# Designing an antibody Fv against a Paenibacillus cell division protein

The target was a cell division protein from Paenibacillus.

Target sequence: MKMSKTNKNTYTLIGQGSDMEGTLRSESGIRIEGIFRGEIESSGEVVIGASGEAHSNIKGSTIIVAGKVFGDVVAEGRLTLLENGHIVGNIDARSLVISEGGRLNGETRMDHPAAEGRAALGKSAIQTGAETV

Starting Fv, numbered sequentially along each chain: VH: DVQLQESGPSLVKPSQTLSLTCSVTGDSITAGLWSWIRKFPGNRLEYMGYVSSSGSTLYNPSLKSRISITRDTSKNQYYLDLNSVTTEDTATYYCANNGLEYWGQGTLVTVSA VL: DIVLTQSPATLSVTPGNSVSLSCRASQSVSSSLHWYQQKSHESPRLLIKFASTRESGIPSRFSGSGSGTDFTLSINSVETEDFGMYFCQQSKSMLTTFGGGTKLEIK

Structure prediction before any mutation:
């Protein structure tokens, strides 16, 4: 296991060049740097790295997307969509941070009155009415 | 308005490959997910799979050995190939966008000797 | 696979009356359950997304409710244009599945 840039602890890593299919459930962190197809659930942090491509509905506490997600994302805390990140699907998060360049094709839903919701859309990635799958 | 339209043969012989085209107008297929769904006689719907903006795919496991979904972004079209068909593949085939909000009109494909 | 069971299979109703259609999932789909209408010779039309959110342009007589495994589509004061097939769809799993449908027909 390599040292994580976001956490010093390692948990589950799908490395670059991997192409895996299944269900990932963990009580700790999950990091995707390759291609994964299937469900991802963690009570901890989920990171889709810049080279990662998840064909996944994702549930986690804190979710960081620097790569591509095709599916719905549920963050019990914060979802961060980084500058090259791309989500095609709907988001349910307590708070949402979208860096400049991050792209979301879908809708957002916030559970908390204090939560901030933004759809920061890349111009080429916008699709009208995108909701699910 | 986004419109999707299926095209291809209406009759295919068993053991052949069923090949369909979905033509998309009013939006670009360079973003999002682009799906195929079929409806069998008796009104059972089956999701077949999609092709993504990166060209990657997700397929229904029941079809995985026989299905291929591809695209041509320059023509704004995506395609279904289903190999080794049998009469049980007779269905109305639909293309649809991500979220399954916009559907084509559907094309009936009959597999018969 | 997540199995969606719709009931009843056929529902006969006099226009003006209200009806409820049931969709039950074999395991929790949370709120990732959607409803479609399909009239004869037409493609499916999205009505309700995420259990209860009405799609733009859908009349307010359509409403959805439920979460987890039990979901209901309600049509208040059915109109003649409402007759046809109704399907539920779950998107909790990457392999999306559909229910077997409920036919709404005139009594």
């Amino acid at each position: 296991m390599k040292m994580s840039k976001t956490n010093k602890n390692t948990y589950t890593l799908i490395g670059q060049g991997s192409d895996m299919e299944g269900t990932l459930r963990s009580e700790s962190g999950i990091r995707i740097e390759g291609i994964f197809r299937g469900e991802i659930e963690s009570s901890g942090e989920v990171v889709i790295g810049a080279s990662g491509e998840a064909h996944s509905n994702i549930k986690g506490s804190t979710i960081i997307v620097a790569g591509k997600v095709f599916g719905d994302v549920v963050a019990e805390g914060r979802l961060t969509l980084l500058e090259n990140g791309h989500i095609v699907g709907n988001i349910d998060a307590r708070s949402l941070v979208i860096s400049e360049g991050g792209r979301l094709n879908g809708e957002t839903r916030m559970d908390h009155p204090a939560a901030e919701g933004r759809a920061a859309l890349g111009k080429s990635a916008i699709q009208t009415g995108a909701e699910t799958v | 308005d986004v419109q999707l339209q299926e095209s291809g043969p209406s009759l295919v012989k068993p053991s052949q490959t069923l090949s369909l085209t979905c033509s998309v107008t009013g939006d670009s297929i360079t973003a999002g997910l682009w799906s195929w769904i079929r409806k069998f006689p008796g009104n059972r719907l089956e999701y077949m799979g999609y092709v993504s903006s990166s060209g990657s795919t997700l397929y229904n496991p029941s079809l995985k050995s026989r299905i291929s979904i591809t695209r041509d972004t320059s023509k704004n079209q995506y395609y279904l190939d289903l190999n080794s068909v049998t009469t049980e593949d007779t269905a109305t085939y639909y293309c649809a966008n991500n979220g399954l909000e916009y559907w084509g009109q559907g094309t009936l494909v009959t597999v018969s000797a | 696979d997540i199995v969606l069971t719709q009931s009843p299979a056929t529902l006969s109703v006099t226009p003006g009356n209200s009806v409820s259609l049931s969709c039950r999932a074999s395991q929790s789909v949370s709120s990732s359950l959607h409803w479609y209408q399909q009239k004869s010779h037409e493609s499916p039309r999205l009505l309700i997304k995420f259990a209860s959110t009405r799609e733009s342009g859908i009349p307010s007589r359509f409403s959805g409710s439920g979460s987890g495994t039990d979901f209901t589509l309600s049509i208040n004061s059915v109109e003649t244009e409402d007759f046809g097939m109704y399907f539920c769809q779950q998107s909790k799993s990457m392999l999306t599945t559909f229910g077997g449908g409920t036919k709404l027909e005139i009594k």

All structures and binding changes here were computed, not measured.

## Around target Phe70 and the flanking charges

The first design combined VH G32S, VH L33R and VL F50K. VH Gly32 had grazed target Val88, Asn105 and Gln127, VH Leu33 had rested against target Phe70 and Val88, and VL Phe50 against target Asn90. It scored far below the starting design, which remained the working design. No reliable pose emerged, though a charged arginine would plausibly suit the hydrophobic Phe70 and Val88 poorly.

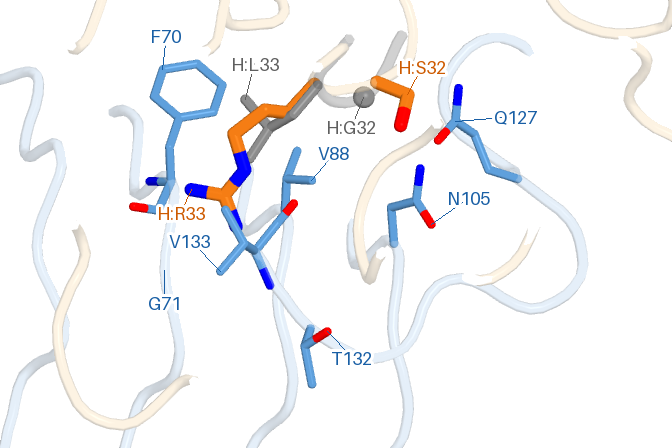
VH L33R and G32S, laid onto the starting pose near target Phe70, Val88 and Asn105, with old side chains gray, new ones orange and target residues blue. Dashes in these pictures mark polar contacts in a single prediction; a bond that most other predictions lack is treated as absent in the text.

Next came VH A31E and VL T53R. VH Ala31 had touched target Gln127 and hydrogen-bonded to it through the backbone, while VL Thr53 had no stable contact. The pair came out ahead in the prediction and became the working design. In a shifted pose, VH Glu31 formed a salt bridge with target Arg103, a likely source of the gain. VL Arg53 lay against target Arg109 despite their shared charge.

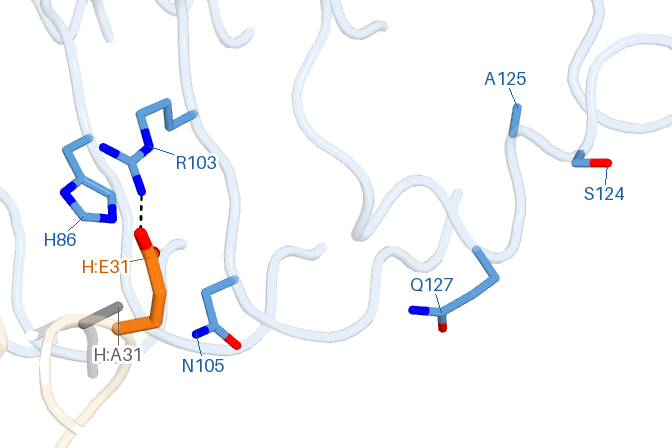
VH A31E near target Arg103, Asn105 and Gln127.

VH S56N and VL F50V replaced a serine that hydrogen-bonded to target Glu53 and His55, and the phenylalanine on target Asn90. This design scored about level with the working design and was not kept. The pose moved, VH Asn56 bonded only to Glu53, and VL Val50 just brushed target Arg109. Neither lost contact seemed essential.

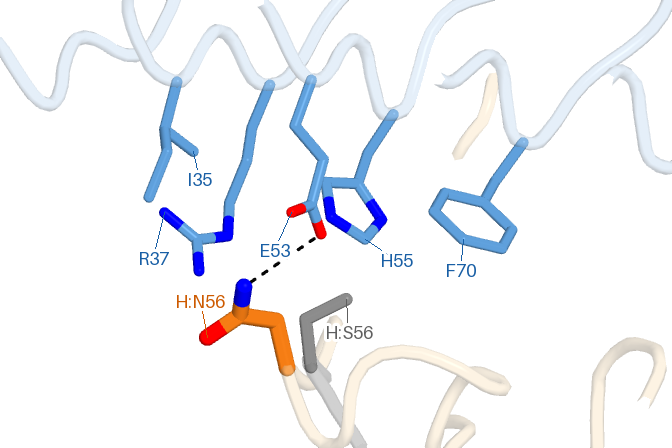
VH S56N near target Glu53 and His55.

## VH position 33 and the VL contacts

Another design joined VH L33V with VL S91P and S93A. VH Leu33 had covered target Phe70 and Val88, VL Ser91 had a backbone hydrogen bond to target Asn57, and VL Ser93 lightly touched target Glu39 and Asn57. It came out behind in the prediction and was dropped. Both new VL residues made backbone bonds to Asn57, but VH Val33 reached only Phe70, and VH Asn98 also lost Val88. Valine may have been too short to fill this hydrophobic patch.

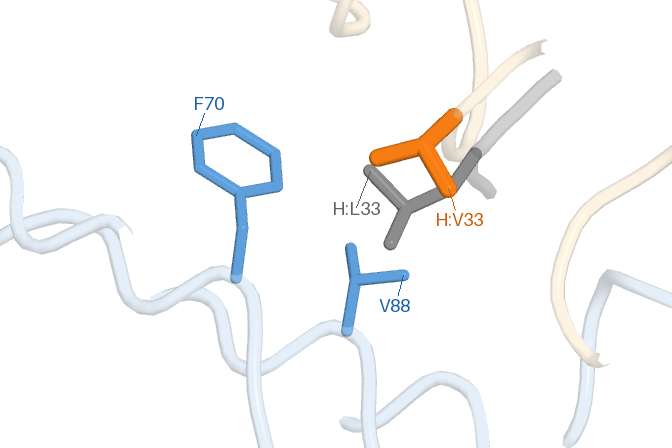
VH L33V beside target Phe70 and Val88.

The same VH leucine and VL Ser93 changed again in VH L33I and VL S93R, alongside VL S31T at a position without steady contact. Scoring above the working design, this one took its place. The pose shifted, and VH Ile33 retained both Phe70 and Val88, perhaps because it kept leucine's bulk. VL Arg93 leaned on target Glu39, an opposite charge, though it also approached target Arg25. VL Thr31 still made no lasting contact.

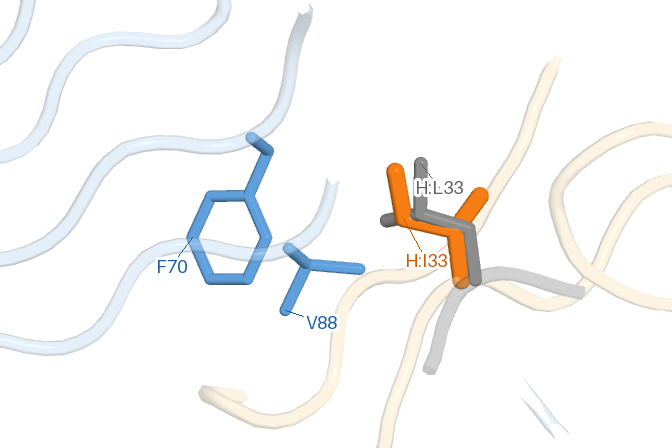
VH L33I beside target Phe70 and Val88.

VH G99S and VL K49L followed. VH Gly99 had skimmed target Glu131, while VL Lys49, a framework residue, touched Glu131 and formed a salt bridge with target Glu107. The prediction put this design far behind, and it was discarded. In the altered pose, VH Ser99 had no steady partner and VL Leu49 scarcely reached Glu107. Removing a positive charge beside two glutamates was the likeliest cost.

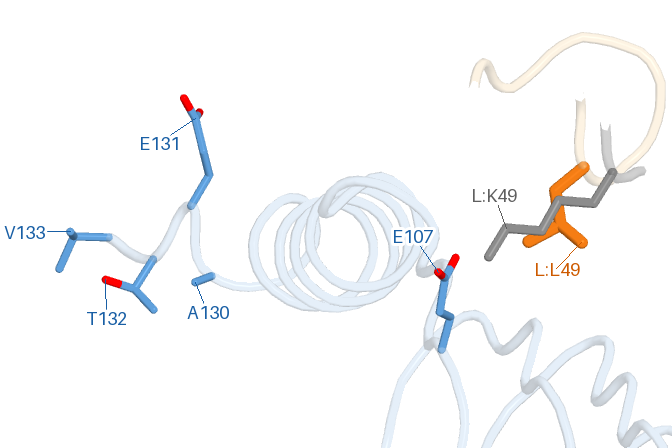
VL K49L near target Glu107 and Glu131.

## CDR-H2 and the target's strands

VH S53Y and S56V changed two serines. VH Ser53 had only glancing contact with target Phe70 and His86, and VH Ser56 hydrogen-bonded to target Glu53 and His55. This design scored above the working design and replaced it. With the pose adjusted, VH Tyr53 spread across target Lys68, Phe70, His86 and Val88 and hydrogen-bonded to His86. VH Val56 nestled against target Ile35, Glu53 and His55. The added packing apparently outweighed the serine's lost hydrogen bonds.

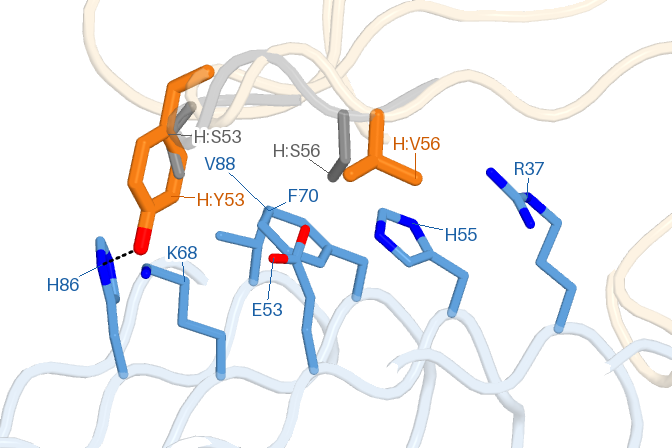
VH S56V and S53Y among target Glu53, His55, Lys68, Phe70, His86 and Val88.

In VH G32S with S52G, the old glycine had grazed target Phe70, Val88 and Asn105, and the old serine had sat against Phe70. The result scored far below the working design and was set aside. The pose shifted, VH Gly52 hardly met Phe70, and VH Val56 lost target Ile35, although VH Glu31 gained a backbone bond to Asn105. VH Ser32 made only faint contacts. Both designs carrying it fared very poorly, so that position may need glycine's small size or backbone freedom.

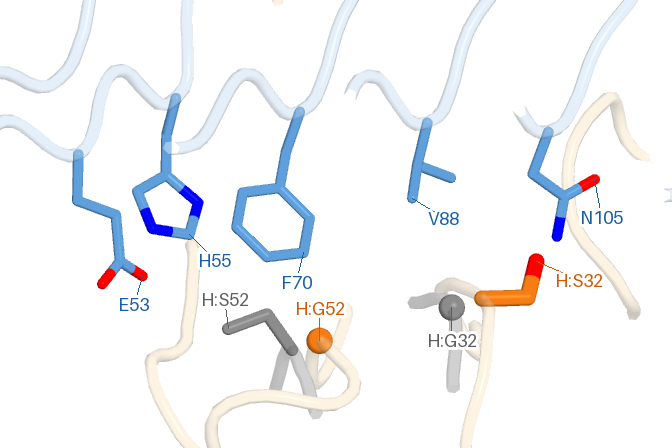
VH G32S and S52G near target Phe70, Val88 and Asn105.

VH Y53S, VH V56S and VL R53T restored three starting residues. They removed the tyrosine's broad contact around target Phe70, the valine's packing by target Ile35, and an arginine that by now formed a salt bridge with target Glu107. The design fell behind in the prediction and was not kept. As the pose moved, VH Ser56 regained its bonds to target Glu53 and His55, but VH Ser53 and VL Thr53 made only marginal contact. Those bonds seemingly could not repay the lost packing and charge pairing.

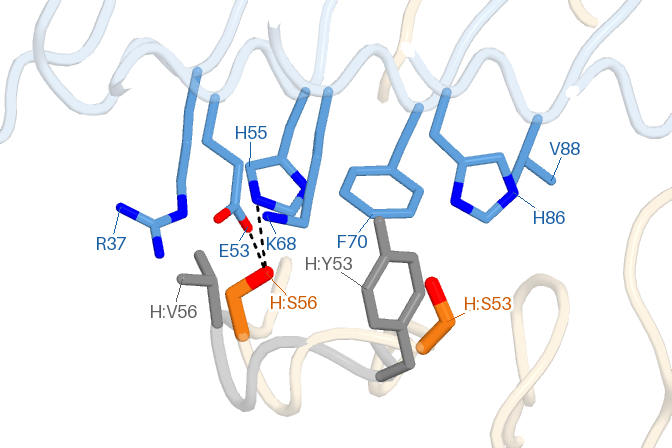
VH V56S and Y53S near target Glu53, His55, Phe70 and His86.

VH V56T came with VL R53Q and R93H. The valine had lain against target Ile35, Glu53 and His55, VL Arg53 had paired with target Glu107, and VL Arg93 had rested on target Glu39. This design scored far below the working design, which stood. VH Thr56 hydrogen-bonded to Glu53 and His55 but lost Ile35, VL Gln53 only brushed Glu107 and target Arg109, and VL His93 stayed on Glu39. Threonine is shaped much like valine, so polarity may have mattered, but two positive charges had also gone.

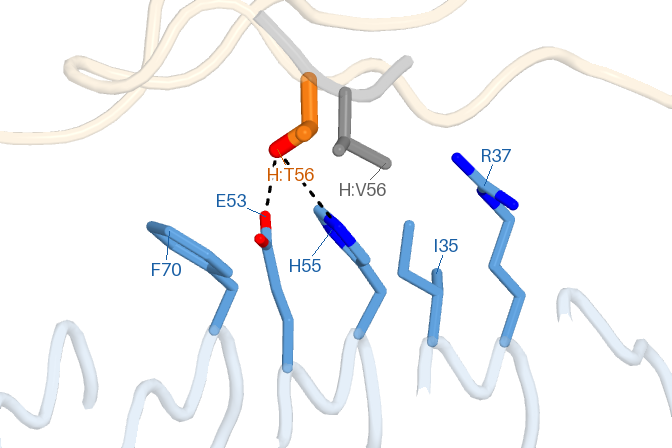
VH V56T near target Ile35, Glu53 and His55.

VH E31G, VH V56S and VL R53Y replaced that same valine and the salt-bridge partners of target Arg103 and Glu107. The combination came out far behind in the prediction and was dropped. In a changed pose, VH Gly31 grazed target Asn105, VL Tyr53 found no stable partner, and VH Ser56 bonded to target Glu53 while VH Ser54 lost its bond there. Losing two salt bridges along with the valine's packing probably explained the drop.

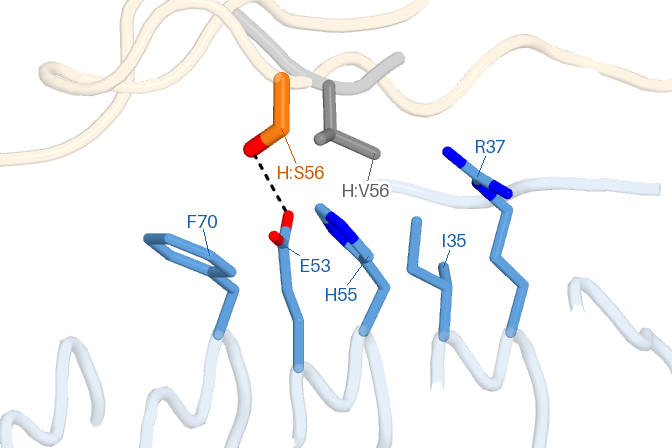
VH V56S near target Ile35, Glu53 and His55.

VH S52A and S54T altered one serine resting on target Phe70 and another hydrogen-bonded to target Glu53. The pair scored above the working design and was carried forward. VH Ala52 kept the Phe70 contact, suggesting that the beta carbon, which glycine lacks, mattered more than the hydroxyl. VH Thr54 preserved the hydrogen bond and, probably helped by its extra methyl, packed against target Glu53, Lys68 and Phe70.

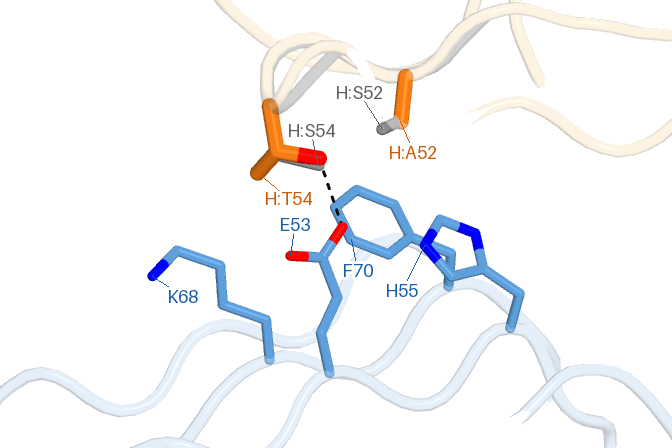
VH S54T and S52A near target Glu53, Lys68 and Phe70.

## Contacts at target Arg37, Glu107 and Val88

VH T57I and VL K49G changed a threonine whose backbone bonded to target Arg37 and the lysine paired with target Glu107. This design came out behind in the prediction and was discarded. VH Ile57 kept the backbone bond, whereas VL Gly49 had no steady contact. As with leucine at that VL position, the missing salt bridge was the likely cause.

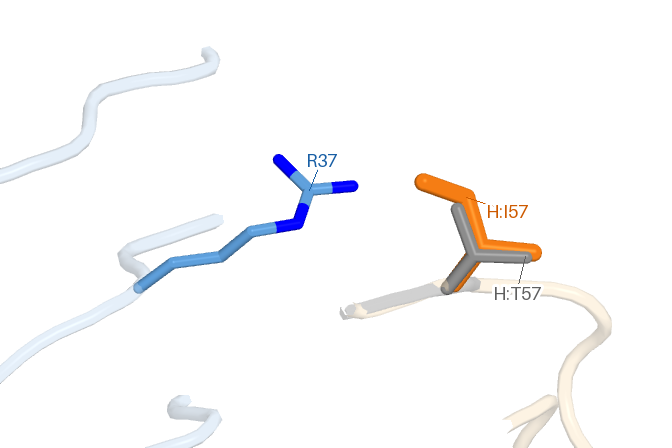
VH T57I beside target Arg37.

VH Y53V was paired with VH N98Q. The tyrosine had covered target Lys68, Phe70 and His86, hydrogen-bonding to the histidine, and the asparagine had touched target Val88. The design scored below the working design and was not kept. VH Gln98 held Val88 and added a bond to the backbone of target Asn105, but VH Val53 reached only Phe70. Like serine, valine was probably too small to replace the ring.

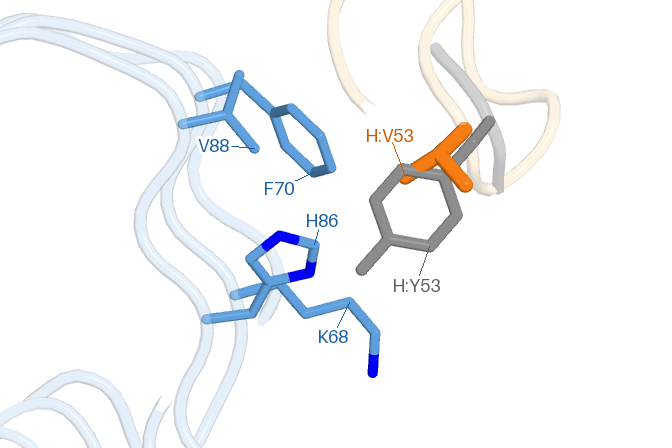
VH Y53V near target Lys68, Phe70 and His86.

## What the target favored

The best design carried VH A31E, L33I, S52A, S53Y, S54T and S56V with VL S31T, T53R and S93R. It came out far ahead of the start in the prediction, with a confidently modelled interface.

Final sequence: VH: DVQLQESGPSLVKPSQTLSLTCSVTGDSITEGIWSWIRKFPGNRLEYMGYVAYTGVTLYNPSLKSRISITRDTSKNQYYLDLNSVTTEDTATYYCANNGLEYWGQGTLVTVSA VL: DIVLTQSPATLSVTPGNSVSLSCRASQSVSTSLHWYQQKSHESPRLLIKFASRRESGIPSRFSGSGSGTDFTLSINSVETEDFGMYFCQQSKRMLTTFGGGTKLEIK

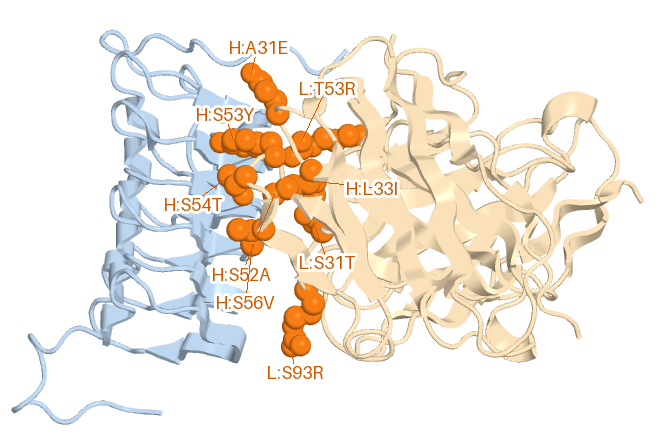
The final complex, with the target pale blue, the Fv pale orange and side chains that differed from the start as orange spheres.

Because edits always came in groups, each position's contribution remained an inference. The predictions favored close packing around target Phe70: a leucine-sized hydrophobic residue at VH 33, alanine at VH 52, a tyrosine reaching target His86 at VH 53, and a threonine bonding to target Glu53 at VH 54. Beside target Ile35, they preferred valine at VH 56 to small polar residues.

Around that core they favored complementary charges, with VH Glu31 facing target Arg103, VL Lys49 and Arg53 facing target Glu107, and possibly VL Arg93 by target Glu39. VH Tyr50 on target His55 and VL Met94 along target Gly38, His55, Ser56 and Asn57 also carried the interface but were never varied. The predictions argued against adding a side chain at VH 32, charging or shortening VH 33, putting glycine at VH 52, shrinking the tyrosine at VH 53, or removing the salt bridges.